Tuning a minibinder against a DUF5071 domain protein

The target is a DUF5071 domain-containing protein from Bacillales, and the sequence used here may be just one domain of it. The binder is a helical miniprotein of 63 residues.

Target sequence: MDHLREYLPKDKHDFESVAVLKGLEREKITELIPNLLEWLRDMNWPIAAEIARLLLRYPEEVIPHLWMVLRSGDEIWKYWCLEYLVGELPRIHFLVFKEELERIANQPTRGEELEEVHSAARRVLEFFGTN

Starting binder: MKRRRSRSEEEAIEEAYRVLKEAFPDADEESIRRYLEAIAEVNPELLERIAEAGREFLEELRQ

Modelled complex:
Amino acid sequence: MDHLREYLPKDKHDFESVAVLKGLEREKITELIPNLLEWLRDMNWPIAAEIARLLLRYPEEVIPHLWMVLRSGDEIWKYWCLEYLVGELPRIHFLVFKEELERIANQPTRGEELEEVHSAARRVLEFFGTN
Amino acid sequence: MKRRRSRSEEEAIEEAYRVLKEAFPDADEESIRRYLEAIAEVNPELLERIAEAGREFLEELRQ
């Protein structure tokens, strides 16, 4: 783990590190997933969209960390993870989120409502409802 | 990172595997195993939620 931290982006413009990450073995990149998810706290950061696409290569390993994001108190982070990751998951991995997405869509916390997390949850649910 | 699993955790993995394989018979077995291994490493309590969600999906298919 600690020796792998040198692969993490050094700042929001570090596309070279992202390019190196795309070539890492599965065992190495999956240990970095919690650190890479931090870049989705603000999708306005220039490298964030490329990191999201990278994470979608490992849907099996991303799920437990995404679950922890959805259960966190960081509503902006939840919003971006729903928009860029959860809605792109294969149906087999989506099922674990369905009940929590329905809770967010229908009974959001005040923070989830203010940050429009409920709207993002509805969009994800509608996508999987038509597919 | 490697740790010893309890018998109940191993049983939860196998139960979730059986449910997911029934719900998604064409899904790759290695992919399902990788998924459940990742869950077990990070949040093993989610294994039961996965099994329950799969059972609900199977029930919906019967309708």
């Amino acid at each position: 783990m600690d020796h792998l931290r040198e692969y993490l982006p050094k700042d929001k413009h570090d596309f070279e590190s992202v390019a190196v990450l795309k070539g890492l073995e599965r065992e190495k990149i999956t240990e970095l997933i919690p650190n890479l998810l931090e870049w989705l706290r603000d999708m306005n950061w220039p490298i964030a969209a490329e990191i999201a696409r990278l994470l979608l290569r490992y849907p099996e390993e991303v799920i437990p960390h995404l679950w922890m994001v959805l259960r966190s108190g960081d509503e902006i982070w939840k919003y971006w993870c729903l928009e860029y990751l959860v809605g792109e998951l294969p149906r087999i991995h989506f099922l674990v989120f369905k009940e929590e997405l329905e809770r967010i869509a229908n009974q959001p916390t005040r923070g989830e409502e203010l940050e429009e997390v409920h709207s993002a949850a509805r969009r994800v649910l509608e996508f999987f409802g038509t597919n | 990172m490697k740790r010893r699993r309890s018998r109940s955790e191993e049983e939860a993995i196998e139960e979730a595997y059986r449910v997911l394989k029934e719900a998604f018979p064409d899904a790759d077995e290695e992919s399902i195993r990788r998924y459940l291994e990742a869950i077990a490493e990070v949040n093993p309590e989610l294994l039961e939620r996965i099994a329950e969600a799969g059972r609900e999906f199977l029930e919906e298919l019967r309708q």

The site lies on the target's helices. It has a hydrophobic stretch that includes Ile63, Pro64, Trp67, Ile92, Leu95 and Val96, along with charged residues such as Glu60, Glu61, Arg91, Lys98 and Glu99. All structures and outcomes here come from computation, and none has been measured by experiment. Every replacement is in the binder, and each trial is built on and compared with the reference, meaning the best design so far.

The first trial is Glu41Gln, in helix 2, and binding is predicted to improve. Neither side chain makes a lasting contact with the target, so the contacts don't explain the gain. Removing a negative charge might ease the approach to an acidic part of the target, but that is a guess. Gln41 goes into the reference.

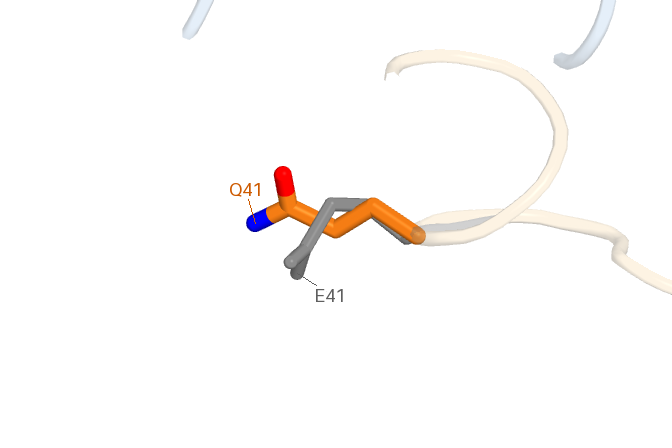
Glu41Gln, with no target residue near enough to draw; close-ups show the old side chain in gray, the new one in orange and target residues in blue. The close-ups each come from a single predicted structure, whose polar contacts are dashed; the discussion ignores those that don't recur across predictions.

Here's my read on Glu52Arg, in helix 3: probably a gain in affinity, going by the model. The glutamate has no stable partner, whereas the arginine forms a salt bridge with target Glu99. Trading a negative charge for a long, positive side chain that reaches this carboxylate is the likely reason. Arg52 joins Gln41 in the reference.

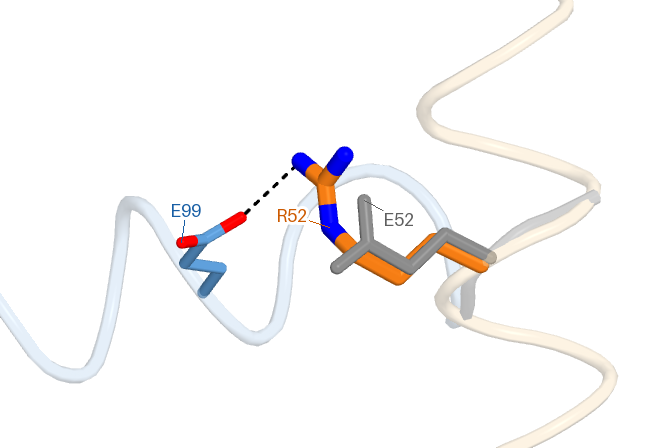
Glu52Arg with target Glu99.

Variant Arg34Thr, in helix 2, behaves in the model as a severely compromised binder. Arg34 forms salt bridges with target Glu60 and Glu61, although it also lies against the like-charged target Arg26. Threonine is short and neutral and holds on to none of them, and the hydrogen bond from binder Ser31 to target Glu60 goes too. I infer that pairing with the glutamates is worth far more than any repulsion from Arg26. Arg34 stays.

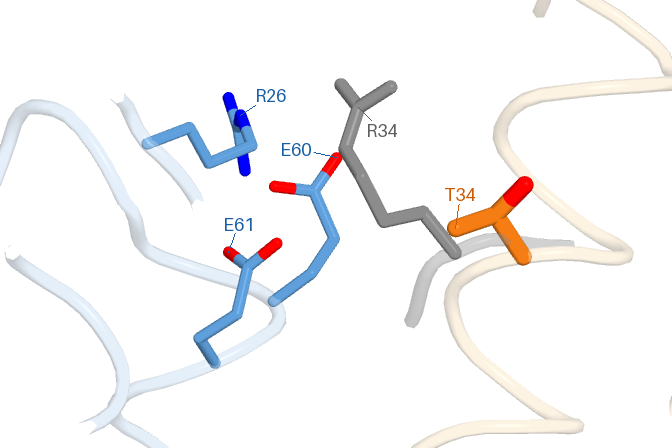
Arg34Thr with target Arg26, Glu60 and Glu61.

For the Ser31Val variant, also in helix 2, predicted affinity falls sharply relative to the reference. The serine hydrogen-bonds to target Glu60. Valine still touches that glutamate but has no hydroxyl to offer, and binder Arg34 stops packing against it. A nonpolar group probably makes a poor neighbor for a carboxylate that has just lost a donor. The serine is kept.

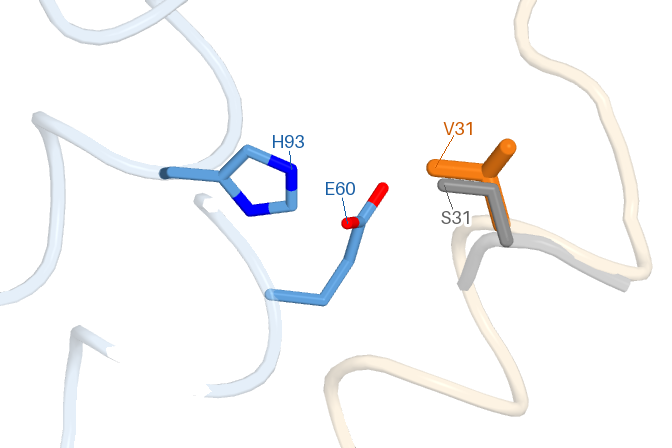
Ser31Val with target Glu60 and His93.

Under Met1Arg, at the binder's N-terminus, predicted binding is badly impaired. Met1 only grazes target Glu31, and the arginine finds no steady partner. The whole binder shifts, gaining a few contacts but pulling its Phe24 off target Arg91 and Leu95 and breaking the Ser31 hydrogen bond. Those losses may account for the result, though nothing local explains the shift. The replacement is dropped.

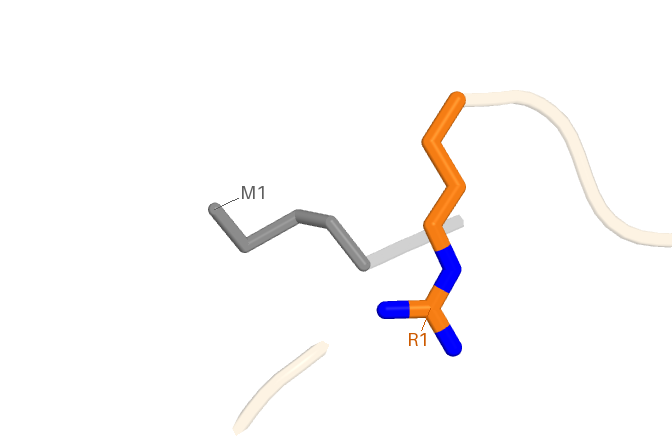
Met1Arg, with the old binder laid onto the new pose and no target residue near enough to draw.

Here's my read on Val42Phe in helix 2 together with Arg52Asp in helix 3: probably a large loss in computed affinity. Val42 rests on target Pro64 and His65, while the bulkier phenylalanine keeps only Pro64. Asp52 gives up the salt bridge to target Glu99, and binder Arg34 loses its bridge to target Glu61. Either replacement could be responsible, and neither is kept.

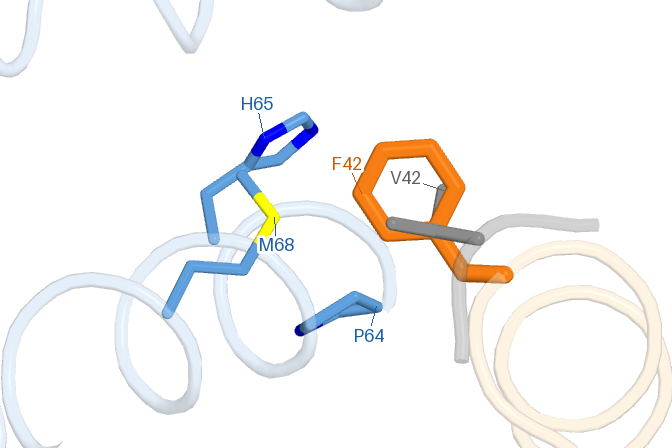
Val42Phe with target Pro64, His65 and Met68.

Variant Tyr35His, in helix 2, comes out of the prediction as a much poorer binder. Tyr35 packs against target Glu60, Ile63 and His93, but with histidine there is no reliable placement of the binder, so I can't describe new contacts. The smaller, more polar ring may be unable to fill the same space. Tyr35 remains.

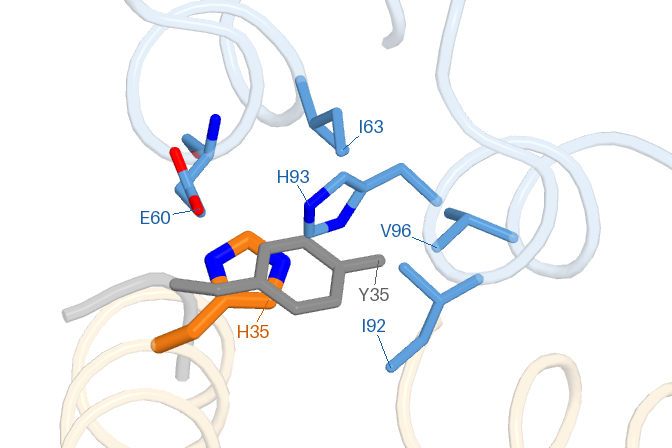
Tyr35His with target Glu60, Ile63, Ile92, His93 and Val96.

For the Leu46Trp variant, in helix 3, modelled affinity drops steeply. Leu46 lies against target Trp67, and with tryptophan in its place the model finds no convincing complex. Both side chains are hydrophobic, so I suspect the large, rigid indole simply doesn't fit. The leucine stays.

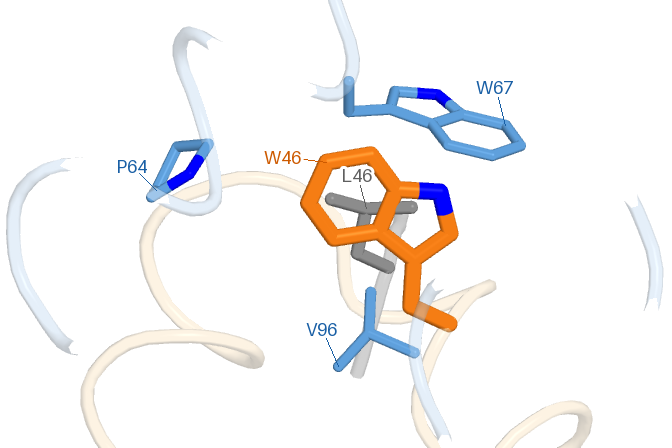
Leu46Trp with target Pro64, Trp67 and Val96.

Binding under Tyr35Arg is predicted to be greatly impaired. Arginine could in principle pair with target Glu60, but the tyrosine's packing gives way to a complex too uncertain to interpret. A flexible, charged chain is presumably a poor substitute for a flat ring beside target Ile63. The reference is unchanged.

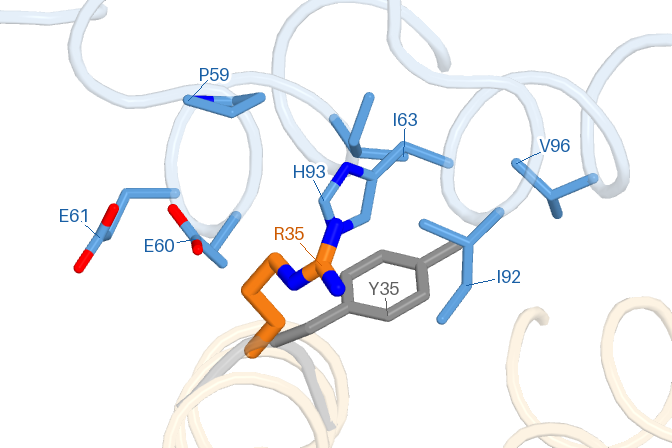
Tyr35Arg, laid onto the earlier design's pose, with target Glu60, Glu61, Ile63, Ile92 and His93.

Here's my read on Ile50Glu plus Phe57Gly, both in helix 3: probably a major loss in predicted affinity. Ile50 covers target Val96, and Phe57 covers target Arg91 and Leu95. The variant has no dependable bound position. One replacement puts charge at a hydrophobic contact, and the other removes a ring and may loosen the helix, so I can't divide the blame. Both are discarded.

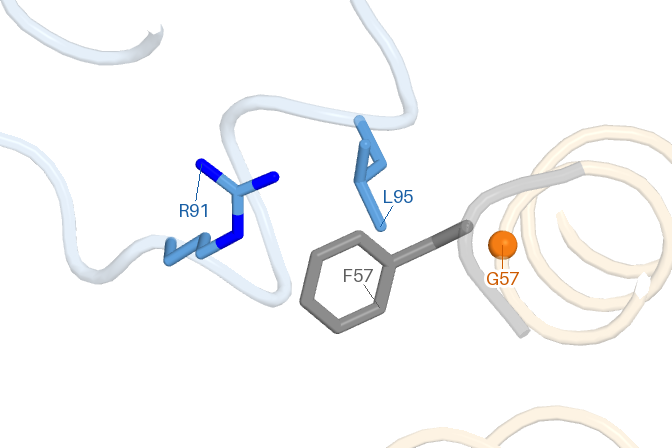
Phe57Gly with target Arg91 and Leu95.

Variant Tyr35Val is modelled as a heavily compromised binder. Valine still touches target Glu60 and His93 but no longer reaches Ile63. Nearby, binder Ala38 leaves target Glu61, and binder Ile39 trades target Pro64 for Val96. Being hydrophobic is apparently not enough here without the tyrosine's reach, and the valine is not taken up.

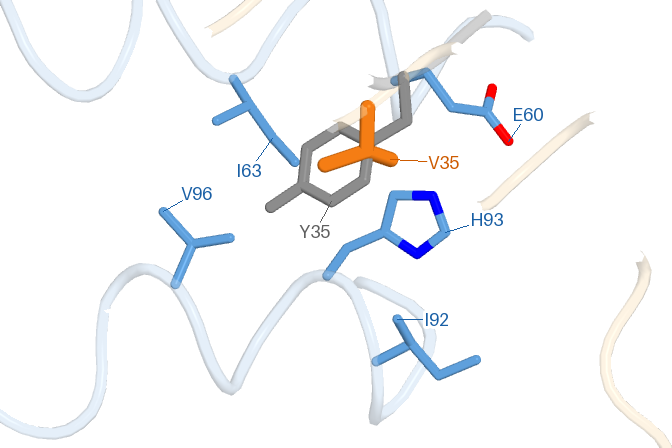
Tyr35Val with target Glu60, Ile63, Ile92, His93 and Val96.

For the variant with Ala27Gly in a loop and Arg49Gln in helix 3, predicted affinity falls a long way. Ala27 only brushes target Ile92, and glycine loses even that. Arg49 lays its long chain on target Trp67 and Val96 and forms a salt bridge with Glu99, whereas glutamine hardly reaches any of them. That looks like the larger loss, but a more flexible loop could also contribute. Neither is retained.

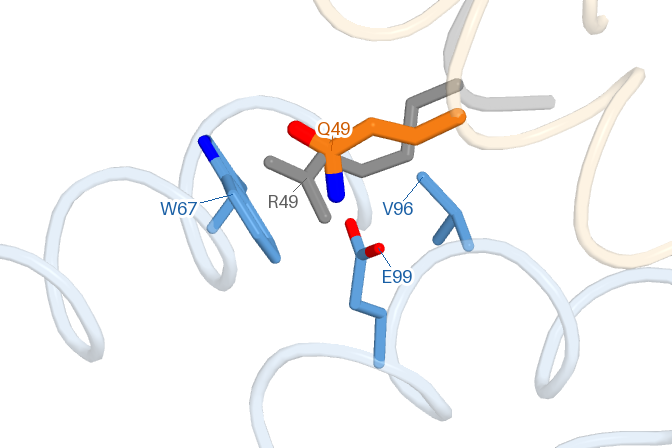
Arg49Gln with target Trp67, Val96 and Glu99.

Under Ile32Met in helix 2 and Asn43Ser in the loop after it, computed binding is strongly impaired. Ile32 sits on target Ile92 and Asn43 on target Pro64, and neither new side chain keeps its contact. Binder Phe24 also leaves target Arg91 and Leu95, and the Ser31 hydrogen bond breaks. New salt bridges, from binder Glu45 to target Arg71 and binder Glu60 to target Arg91, seem not to compensate. The pair is set aside, with its separate effects unresolved.

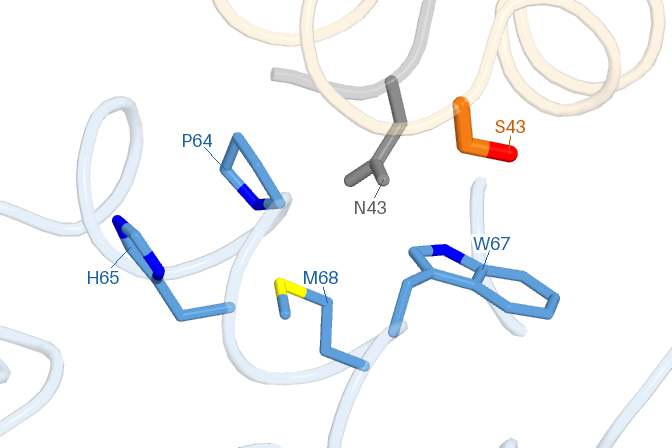
Asn43Ser with target Pro64, His65, Trp67 and Met68.

Here's my read on Tyr35Glu: probably a loss in modelled affinity, though milder than with the earlier replacements at this position. Glutamate keeps the packing on target Glu60, Ile63 and His93 and adds a hydrogen bond to His93, which may soften the cost. Still, it brings negative charge beside target Glu60, and the surrounding packing rearranges, with binder Ile32 coming off target Ile92. The reference keeps its tyrosine.

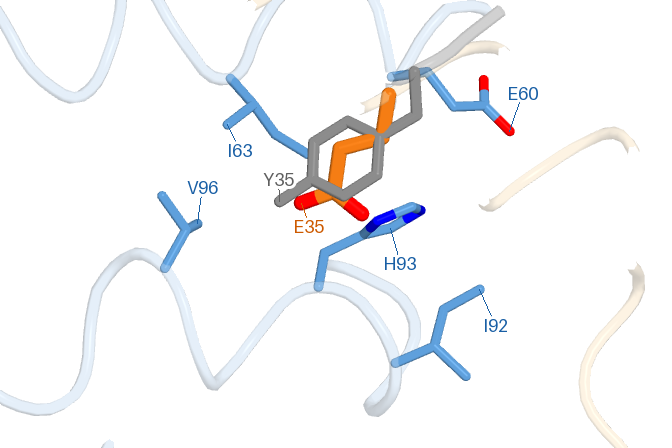
Tyr35Glu with target Glu60, Ile63, Ile92, His93 and Val96.

Variant Arg49Glu with Phe57Tyr, both in helix 3, is predicted to behave as a far weaker binder. Glu49 loses the arginine's packing on target Trp67 and Val96 and faces target Glu99 with a like charge. Tyr57 holds target Leu95 but not Arg91. The charge reversal is my main suspect, although this trial doesn't isolate it. Neither goes forward.

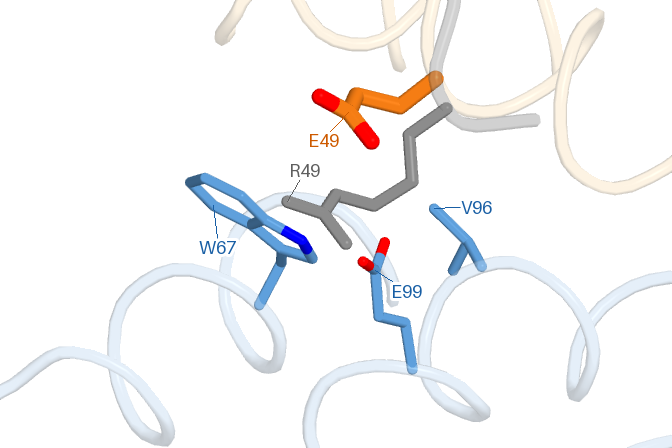
Arg49Glu with target Trp67, Val96 and Glu99.

For the Ile32Leu variant, expected affinity falls markedly. Leucine has the same volume as isoleucine but branches farther from the backbone, and it only skims target Ile92. Binder Ser31 also loses its hydrogen bond to target Glu60, and binder Arg34 its packing there. Since methionine misses Ile92 as well, the shape of isoleucine appears to matter, and Ile32 stays.

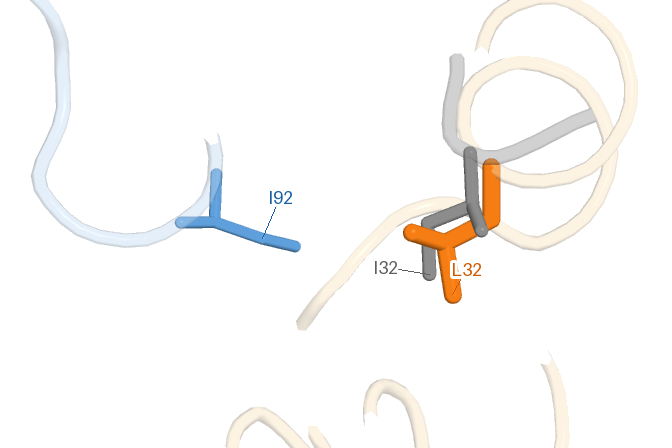
Ile32Leu with target Ile92.

Binding under Tyr35Arg combined with Ala53Val, in helix 3, is predicted to be severely impaired. Ala53 normally touches target Leu95, but this variant yields no trustworthy complex. Tyr35Arg does the same alone, so all we learn about the valine is that it offers no rescue. Both are left out.

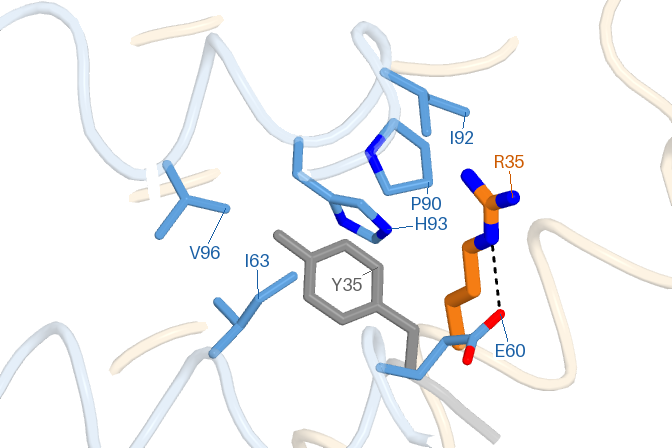
Tyr35Arg with target Glu60, Ile63, Ile92, His93 and Val96.

Here's my read on Arg5Leu and Asn43Val, both in loops: probably a gain in affinity, as predicted against the reference. Position 5 has no steady target contact before or after. Val43 rests on target Pro64 as the asparagine did, and a nonpolar side chain may suit that ring better. Binder Ala38 now also reaches Pro64, and binder Leu46 reaches target Val96, though the latter contact turns up in poorer variants too. Neither replacement can be credited alone, and both enter the reference.

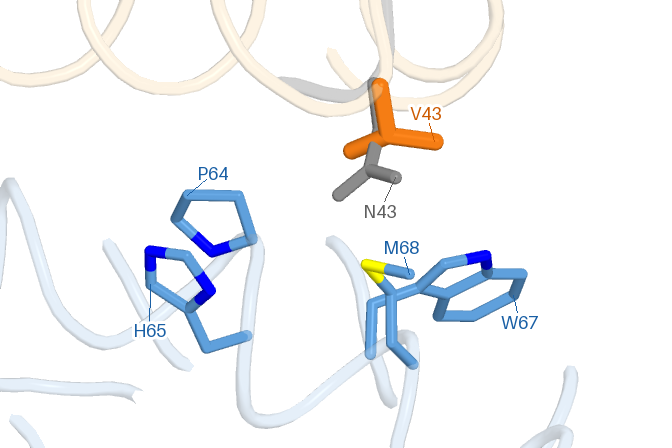
Asn43Val with target Pro64, His65, Trp67 and Met68.

Variant Phe57His behaves in the model as a binder roughly equivalent to the reference. Histidine keeps the contact with target Leu95 and gives up the one with Arg91, suggesting that the latter adds little here. With no clear gain, Phe57 stays.

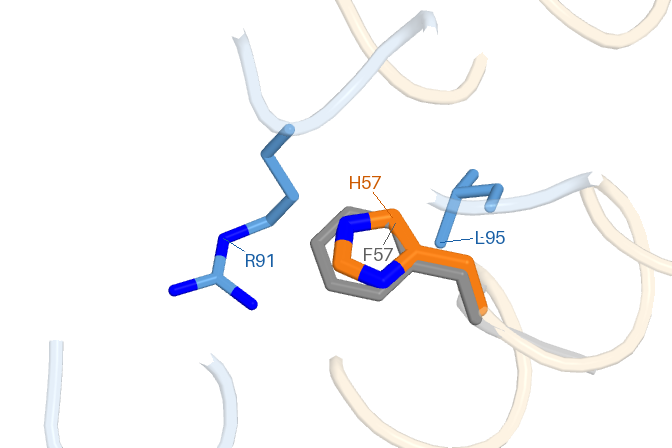
Phe57His with target Arg91 and Leu95.

The best design overall carries Arg5Leu, Glu41Gln, Asn43Val and Glu52Arg. It is predicted to bind far better than the starting design, and its interface is modelled with confidence.

Final binder: MKRRLSRSEEEAIEEAYRVLKEAFPDADEESIRRYLEAIAQVVPELLERIARAGREFLEELRQ

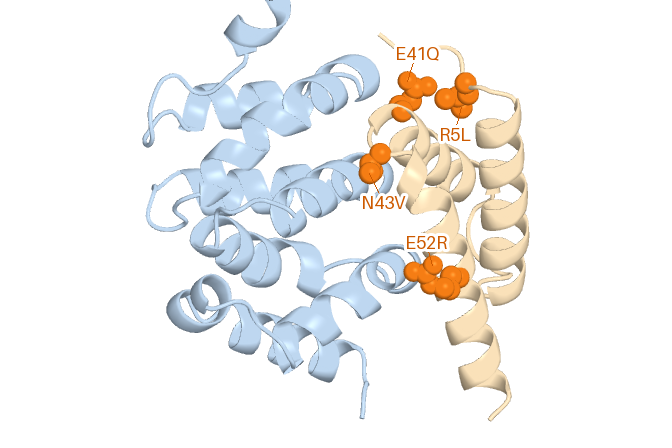
The final complex, with the target in pale blue, the binder in pale orange and the side chains that differ from the start as orange spheres.

For this target, the predictions favor closely fitted packing flanked by complementary charges. Binder Tyr35 against target Ile63 and His93 beats every alternative tried, Ile32 suits target Ile92, and a moderately sized Leu46 suits target Trp67 and Val96. The best design also puts Val42 and Val43 on target Pro64, Ile50 on Val96, and Phe24 and Phe57 on Leu95, though these are less directly tested and histidine is tolerated at 57.

On the polar side, the predictions favor a hydrogen-bond donor at binder position 31 for target Glu60, arginine at 34 for target Glu60 and Glu61, and arginine at 52, probably also at 49, for target Glu99. They argue against acidic side chains facing those glutamates, a bulky ring at 46, and assuming that a conservative replacement at 32 or one at the N-terminus is harmless.